The starting design is a nanobody set against the bacterial 30S ribosomal protein S15.

Target sequence: MLPDDLLRRCQDVRRAYRELEIKHHDKEWSIDEDLLALTNDIGNMNRLIMTKQGRYYDETPYTLEHKMAENIWWLIELADRLDIDIQKEMETFLAQKEELLGIKNK

Starting nanobody: EVQLVESGGGLVQAGESLRLSCAASGSIELVDAVGWYRQPPGKQREGVAAISSHGKTYYAESVKGRFAISKANAKNTVYLQMNSLRPEDTAVYYCKVDLGRFSYWGQGTQVTVSS

Co-folded model of the target and the binder:
């Protein structure tokens, strides 16, 4: 379960980036452009995982922790743009899996 | 919004040193990364060095051991110390600040290394 203030803070950051997108690109990025950006950042995270395992050379000043957080933020932003209550949907998903798999959550 | 102004370029002899500076119009402490790129004559722009908000550095293989990046957050300034310069280091050097979704670039400063 994501804390309520975390979701609000993610939304506040998204609104600030929207203002920059309008200022510099004449309009906010589309959902498709956000998805392309997420896809790129997933790729960057994957390379950092490979670097951590010694299976790829280190080519970036960014950390795995930074990219992981950024990718989670992208998913929260996309859910909001698609009018998905991600906190409610995550709770539903987990509750269903706990019941299906016999996991006692207490 | 961040504006970037590079300085410190010039003409030097091979083996000499230069220190490039990049003055930012706003805070660079919390930006995702700051760095230096260069465009050699007739070639594409290439990454030289970068430092992230987490303090991790990156250097292109061709400059490792010769160049050092640093930033002075209190002065909103990024530095590139370039030692043991070679003619192949001749390029226009650009400062870049990465805000996550947007990057800002400086106008560039010319570095020319003669043999």
């Amino acid at each position: 379960m994501l804390p309520d203030d975390l979701l609000r803070r993610c939304q506040d950051v998204r609104r600030a980036y929207r203002e920059l997108e309008i200022k510099h690109h004449d309009k906010e990025w589309s959902i498709d452009e956000d998805l392309l950006a997420l896809t790129n950042d997933i790729g960057n995270m994957n390379r950092l995982i490979m670097t951590k395992q010694g299976r790829y050379y280190d080519e970036t000043p960014y950390t795995l922790e930074h990219k992981m957080a950024e990718n989670i933020w992208w998913l929260i932003e996309l859910a909001d743009r698609l009018d998905i209550d991600i906190q409610k949907e995550m709770e539903t998903f987990l509750a269903q899996k706990e019941e299906l798999l016999g996991i006692k959550n207490k | 919004e961040v504006q970037l102004v590079e300085s410190g370029g010039g003409l030097v002899q091979a083996g000499e040193s230069l220190r490039l500076s990049c003055a930012a119009s706003g805070s660079i402490e919390l930006v995702d990364a700051v760095g230096w790129y260069r465009q050699p004559p007739g070639k594409q722009r290439e990454g030289v060095a970068a430092i992230s908000s987490h303090g991790k550095t990156y250097y292109a293989e061709s400059v490792k051991g010769r160049f050092a990046i640093s930033k002075a957050n209190a002065k909103n300034t990024v530095y590139l110390q370039m030692n043991s310069l070679r003619p192949e280091d001749t390029a226009v050097y650009y400062c870049k600040v990465d805000l996550g979704r947007f990057s800002y670039w400086g106008q560039g400063t010319q570095v020319t290394v003669s043999s």

All structures here are computed, and each outcome comes from comparing predicted interfaces rather than from measurement. Numbering runs sequentially along each chain, not by an antibody scheme.

The binder's CDR2 lies along a target loop running from Asp58 to Thr63, with CDR1 nearby at the target's Tyr62 and His66. CDR3 meets a helical, largely aromatic surface that includes Tyr17, His24, Trp73 and Trp74. Each round alters the working design, the best so far; substituted residues are always the binder's, and the partners they touch are the target's.

Round 1 combines R101S and F102N in CDR3. Arg101 lies against Tyr17, Trp29, Trp73 and Trp74 and forms a salt bridge with Glu21, while Phe102 touches Tyr17, Leu20, Glu21, His24 and His25. The variant is predicted to engage the target far less strongly than the starting design, and no reliable placement emerges. Small polar side chains probably supply neither the charge nor the surface of the original pair.

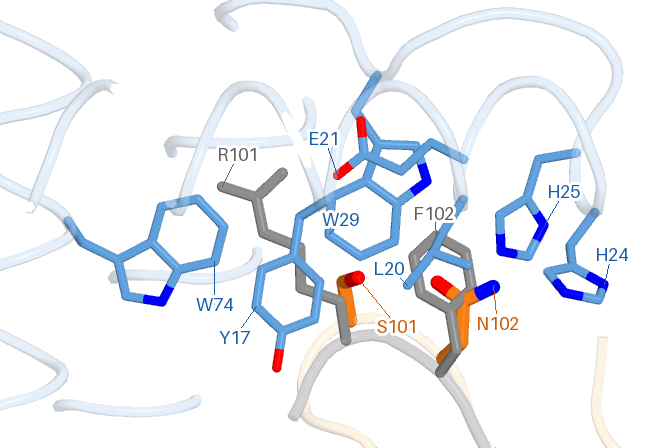
R101S and F102N near the target's Tyr17, Glu21 and His24, with old side chains gray, new ones orange and target residues blue. The close-ups each come from a single predicted structure, whose polar contacts are dashed; the description keeps to bonds found in a majority of the models.

Round 2 tries H54K and S103D. His54, in CDR2, rests on Thr63 and His66; Ser103 has no lasting partner. The predicted effect on binding is about neutral, and neither is kept. Lys54 touches only Thr63 and Asp103 stays unengaged, suggesting some latitude at both positions.

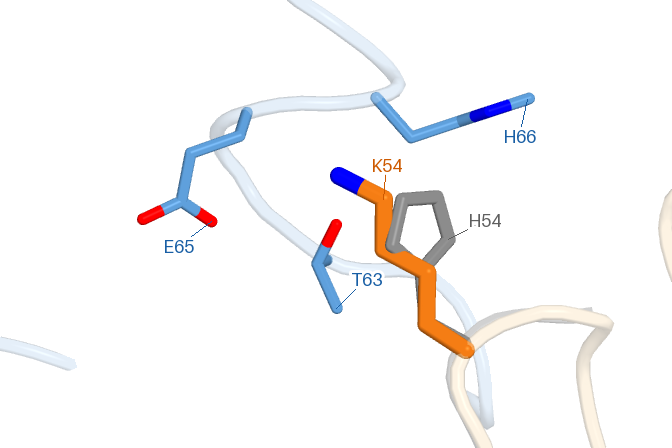
H54K beside the target's Thr63, Glu65 and His66.

Round 3 pairs D98Y with R101K. Asp98, in CDR3, hydrogen-bonds to Tyr62, and Arg101 sits among the aromatic rings by Glu21. The modelled interaction suffers, and the binder's position becomes uncertain. Lysine preserves the charge, so the bulky tyrosine is the likelier cause, though this pair cannot prove it.

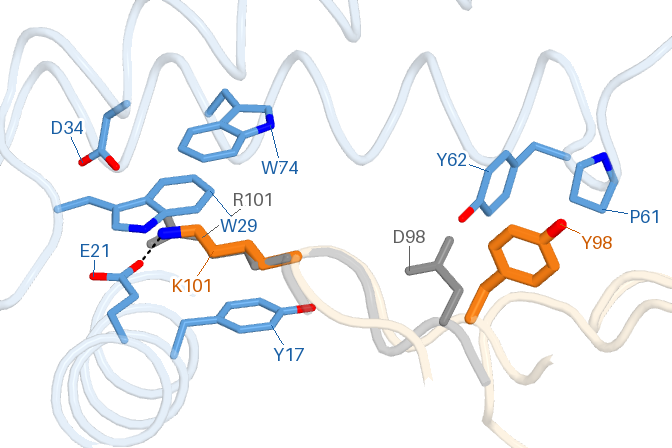
D98Y and R101K with the target's Tyr62, Tyr17 and Glu21.

Round 4 makes G100L, R101G and Y104D. Gly100 only grazes Tyr17, Arg101 bridges to Glu21, and Tyr104 rests on and hydrogen-bonds to His24. The binder is expected to grip the target far worse, with no dependable docking. Losing the side chain at 101 is a plausible cause, but the changes cannot be separated.

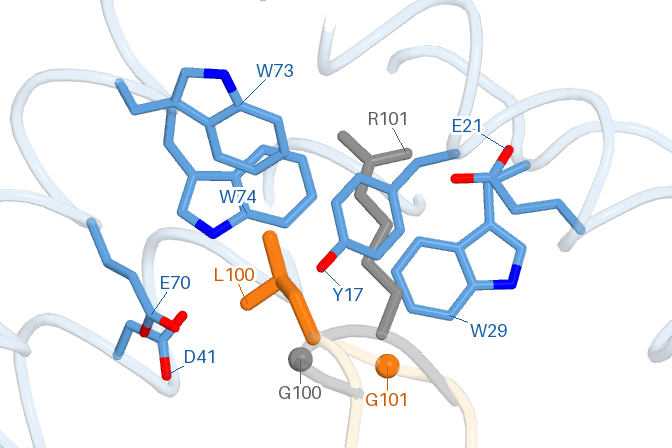
G100L and R101G near the target's Tyr17, Glu21, Trp73 and Trp74.

Round 5 joins D98I to R101K, replacing the partners of Tyr62 and Glu21. This variant is predicted to engage the target far less strongly than the working design, and finds no settled position. Isoleucine's side chain cannot hydrogen-bond, which may matter beside Tyr62.

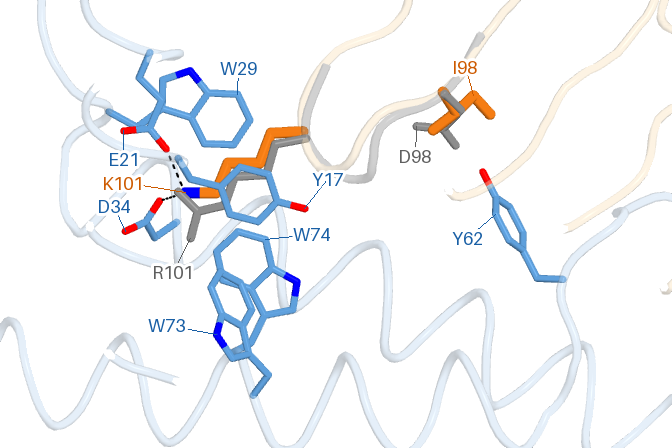
D98I and R101K with the target's Tyr62, Glu21 and Trp74.

Round 6 tests F102I alone, changing the ring that spans the helix from Tyr17 to His25. The computed effect on binding is roughly neutral, so phenylalanine stays. Ile102 touches just Leu20 and His24, implying that a smaller hydrophobic group suffices.

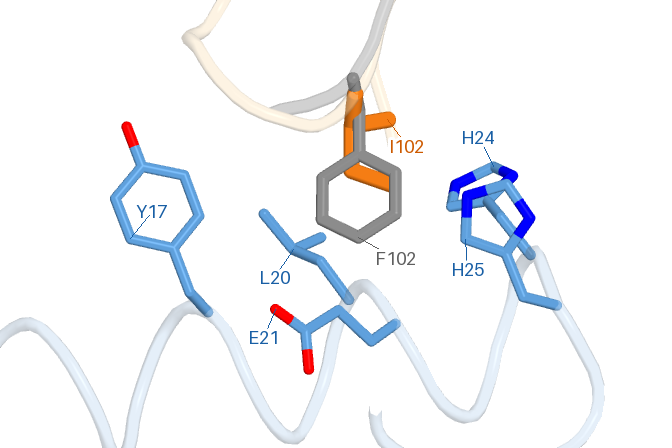
F102I against the target's Leu20, His24 and His25.

Round 7 makes R101K alone, where arginine meets the aromatic cluster and Glu21. The predicted interaction benefits, and this becomes the working design. Lys101 retains Tyr17, Trp29, Trp74 and the Glu21 salt bridge, and adds salt bridges to Asp34 and Glu77, although it leaves Trp73 and the binder's Phe102 loses Tyr17. The flexible lysine apparently reaches the surrounding acids more easily. This also points to position 98 as the trouble in rounds 3 and 5.

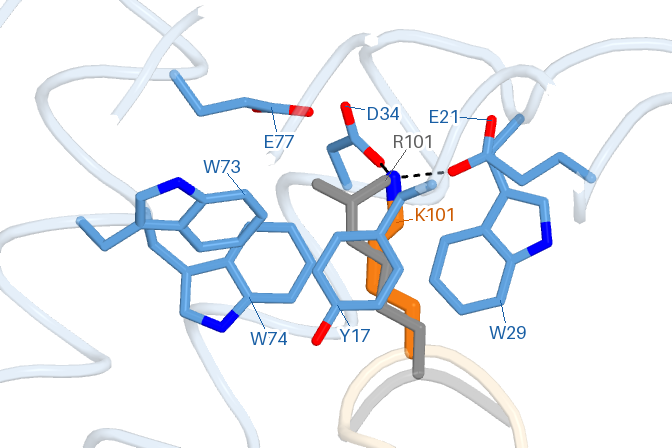
R101K among the target's Glu21, Asp34, Glu77 and nearby aromatic residues.

Round 8 brings D32S, A50D and D98E. Asp32, in CDR1, hydrogen-bonds to His66 but lies near the like-charged Glu70; Ala50 touches Pro61, and Asp98 bonds to Tyr62. The modelled grip is far worse, and the arrangement is unresolved. A charge pressed against proline, a longer acid at 98 or a lost bond to His66 could each contribute.

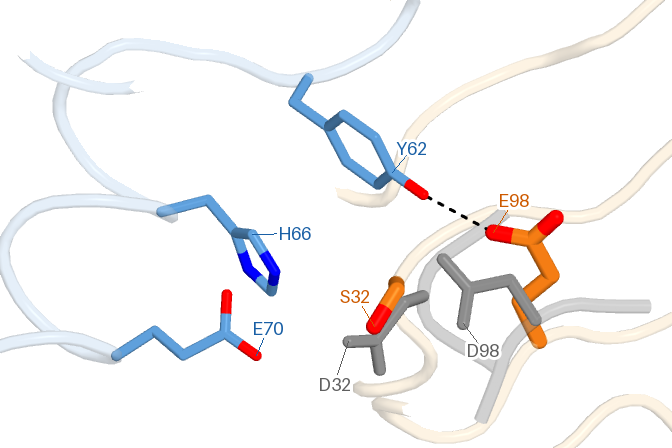
D32S and D98E near the target's Tyr62, His66 and Glu70.

Round 9 combines D98R and F102L. Asp98 holds Tyr62, and Phe102 now rests on His24 and His25. Predicted engagement is far weaker than the working design's, without a trustworthy placement. Since isoleucine was tolerated at 102, the long, oppositely charged arginine is the stronger suspect.

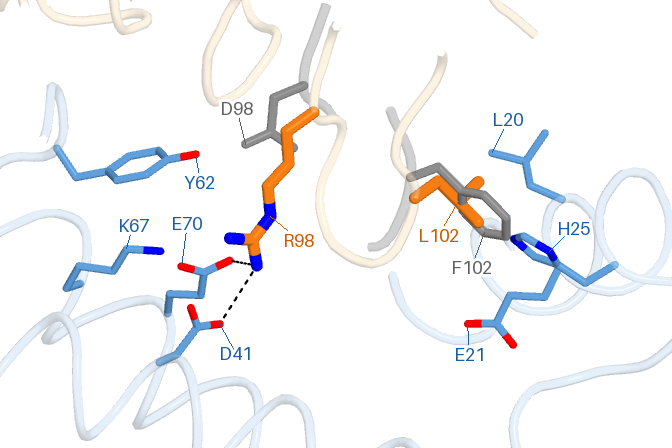
D98R and F102L with the target's Tyr62, Leu20 and His25.

Round 10 introduces I51L, T57W and L99K. Ile51 brushes Pro61, Thr57 brushes Thr60 and Pro61, and Leu99 hydrogen-bonds to Tyr17 through its backbone. The computed effect on binding is strongly negative, and no clear complex results. Those contacts do not explain the loss; altered loop shape is one possibility.

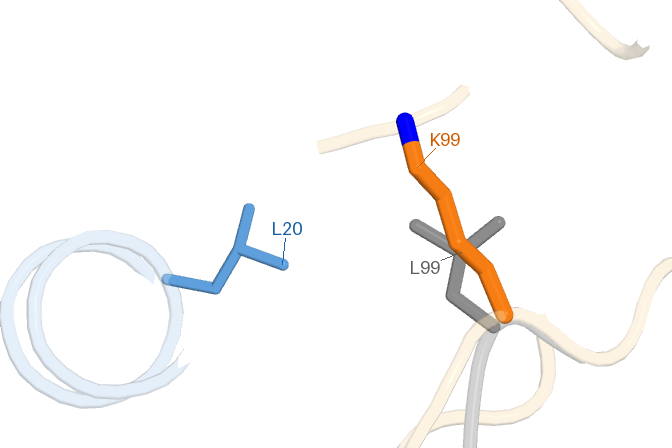
L99K near the target's Leu20.

Round 11 pairs T57H, at the edge of Thr60 and Pro61, with D98R, opposite Tyr62. The modelled interaction suffers badly, leaving the binder's position in doubt. Sharing D98R with round 9 adds to the suspicion on arginine, though histidine may contribute.

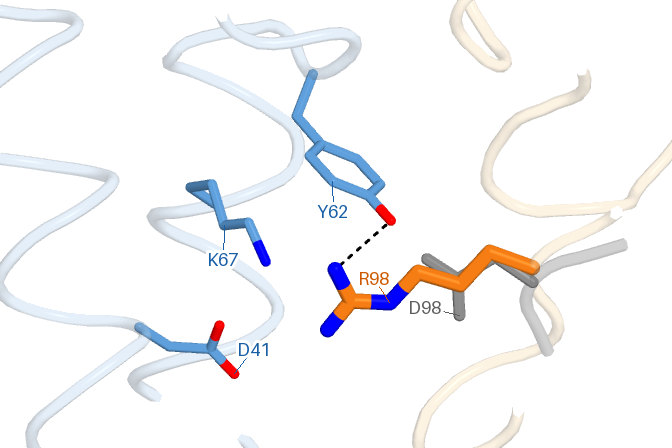
D98R near the target's Asp41, Tyr62 and Lys67.

Round 12 makes G100W, F102I and Y104M. Gly100 skims Tyr17 and Glu70, Phe102 covers His24 and His25, and Tyr104 leans on His24. The binder is predicted to grip the target better, and all three are carried forward. Trp100 nestles against Tyr17, Glu70, Trp73 and Trp74, with hydrogen bonds to Asp41 and Glu70. Ile102 meets Leu20, His24 and His25, while Met104 hardly reaches His24. The binder's Lys101 gives up its bridges to Asp34 and Glu77 but gains Trp73 and a backbone hydrogen bond to His25. Tryptophan plausibly fills space that glycine left empty, though this round does not isolate it.

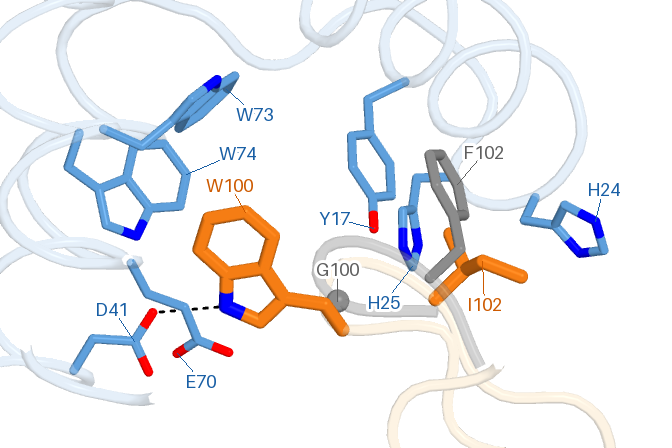
G100W and F102I with the target's Tyr17, His24, Asp41, Glu70 and Trp74.

Round 13 tests K101L, replacing the lysine that lies among the rings and pairs with Glu21. The variant is expected to engage the target far less strongly, and cannot be placed reliably. Hydrophobic bulk alone seems inadequate at a site that also holds acids.

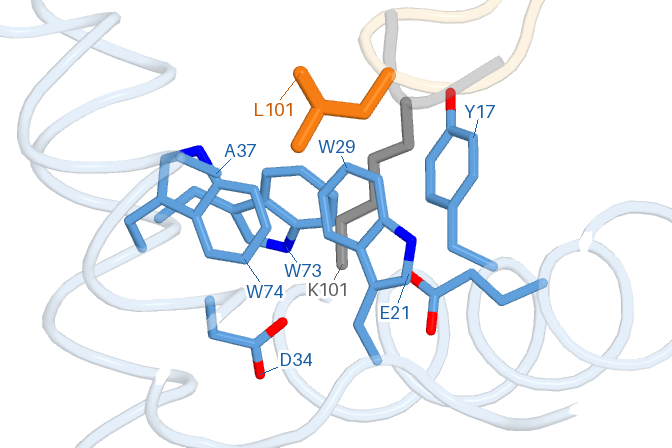
K101L among the target's Tyr17, Glu21, Trp29 and Asp34.

Round 14 combines L30N and H54R. Leu30, in CDR1, has no persistent partner, and His54 touches Thr63 and His66. The predicted effect on binding is positive, and both join the working design. Arg54 keeps the same partners, Asn30 remains unengaged, and the binder's Lys56 gains contact with Thr63. Such small shifts do not clearly explain the gain or assign it to either substitution.

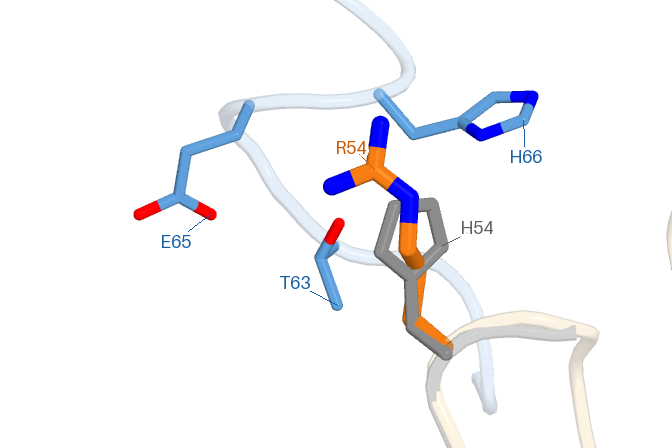
H54R beside the target's Thr63, Glu65 and His66.

Round 15 makes K56W and D98Y. Lys56 forms a salt bridge with Asp58, hydrogen-bonds to the backbone of Thr60 and Tyr62, and touches Pro61 and Thr63; Asp98 bonds to Tyr62. The computed interaction suffers severely, with no convincing docking. Tryptophan is unlikely to reproduce lysine's polar network, but D98Y is already suspect.

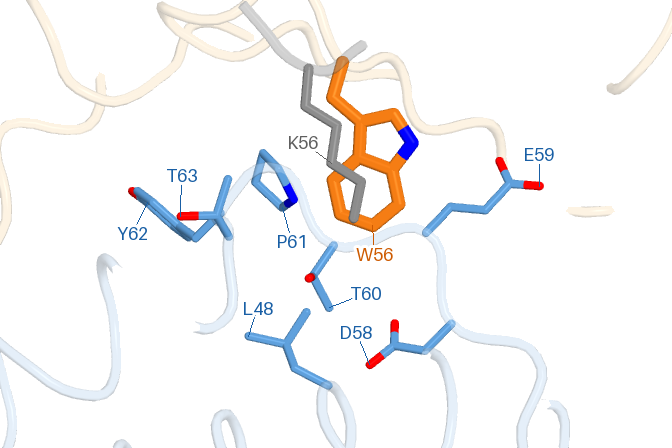
K56W against the target's loop from Asp58 to Thr63.

Round 16 applies W100G, removing the ring that lies by Tyr17, Trp73 and Trp74 and bonds to Asp41 and Glu70. The predicted grip is worse, so tryptophan stays. Gly100 merely grazes Tyr17. The binder's Lys101 recovers Asp34 and its Met104 settles on His24, but its Asp32 and Lys101 lose their hydrogen bonds to His66 and His25. This reversal isolates a contribution from Trp100, probably through filling the site and steadying nearby contacts.

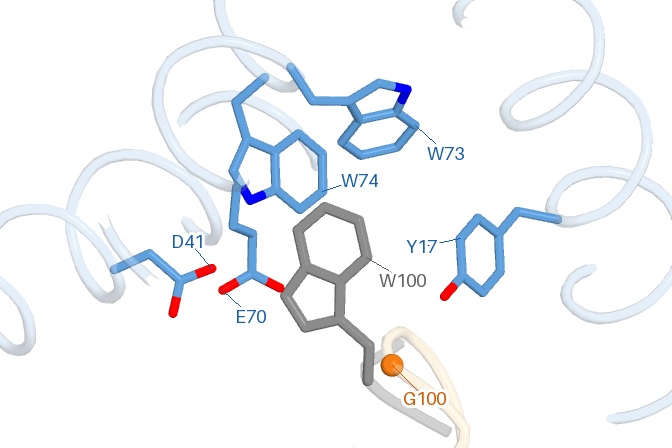
W100G near the target's Tyr17, Asp41, Glu70, Trp73 and Trp74.

Round 17 pairs D98N with K101R, changing the partners of Tyr62 and Glu21. The variant is predicted to engage the target far less strongly, and its position is undetermined. Asparagine preserves size but removes charge, and arginine may crowd the binder's Trp100; either could be responsible.

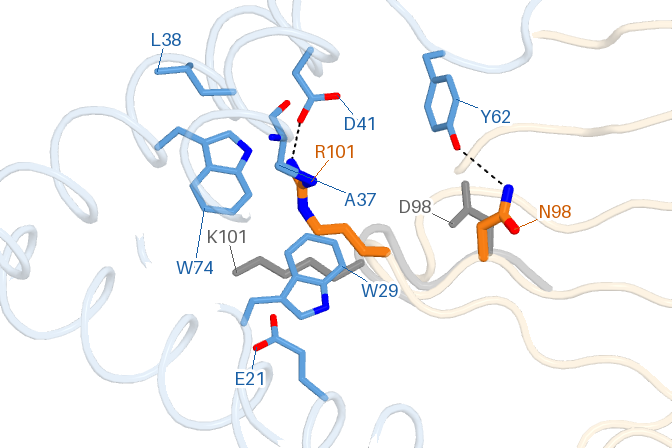
D98N and K101R with the target's Tyr62, Glu21, Trp29 and Trp74.

The best design overall comes from round 14 and carries L30N, H54R, G100W, R101K, F102I and Y104M. It is predicted to bind far better than the start, with moderate confidence in the modelled interface.

Final sequence: EVQLVESGGGLVQAGESLRLSCAASGSIENVDAVGWYRQPPGKQREGVAAISSRGKTYYAESVKGRFAISKANAKNTVYLQMNSLRPEDTAVYYCKVDLWKISMWGQGTQVTVSS

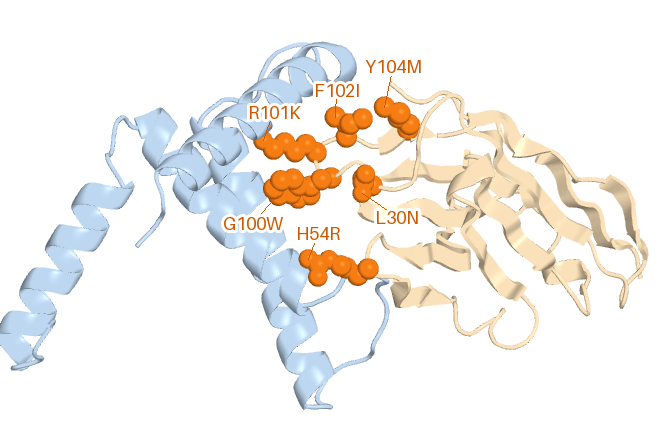
The final complex, with the target pale blue, the binder pale orange and side chains that differ from the start as orange spheres.

Against this target, the predictions favor a CDR3 that matches both aromatic rings and acids. Binder position 100 suits tryptophan, which offers a broad face to Tyr17, Trp73 and Trp74 and a hydrogen-bond donor near Asp41 and Glu70. Position 101 wants a long, positive side chain for Glu21, preferably lysine, while 102 accepts phenylalanine or isoleucine against His24 and His25. At the target's Asp58 to Thr63 loop, the favored design retains Lys56 and the close fit of Ala50, Ser52 and Tyr58 around Pro61, although none was tested alone; position 54 appears more permissive.

The predictions argue against an uncharged residue at 101, an empty site at 100, and replacing the binder's Asp98 opposite the target's Tyr62. Every variant lacking that aspartate fared worse, even with glutamate or asparagine, though always alongside other substitutions.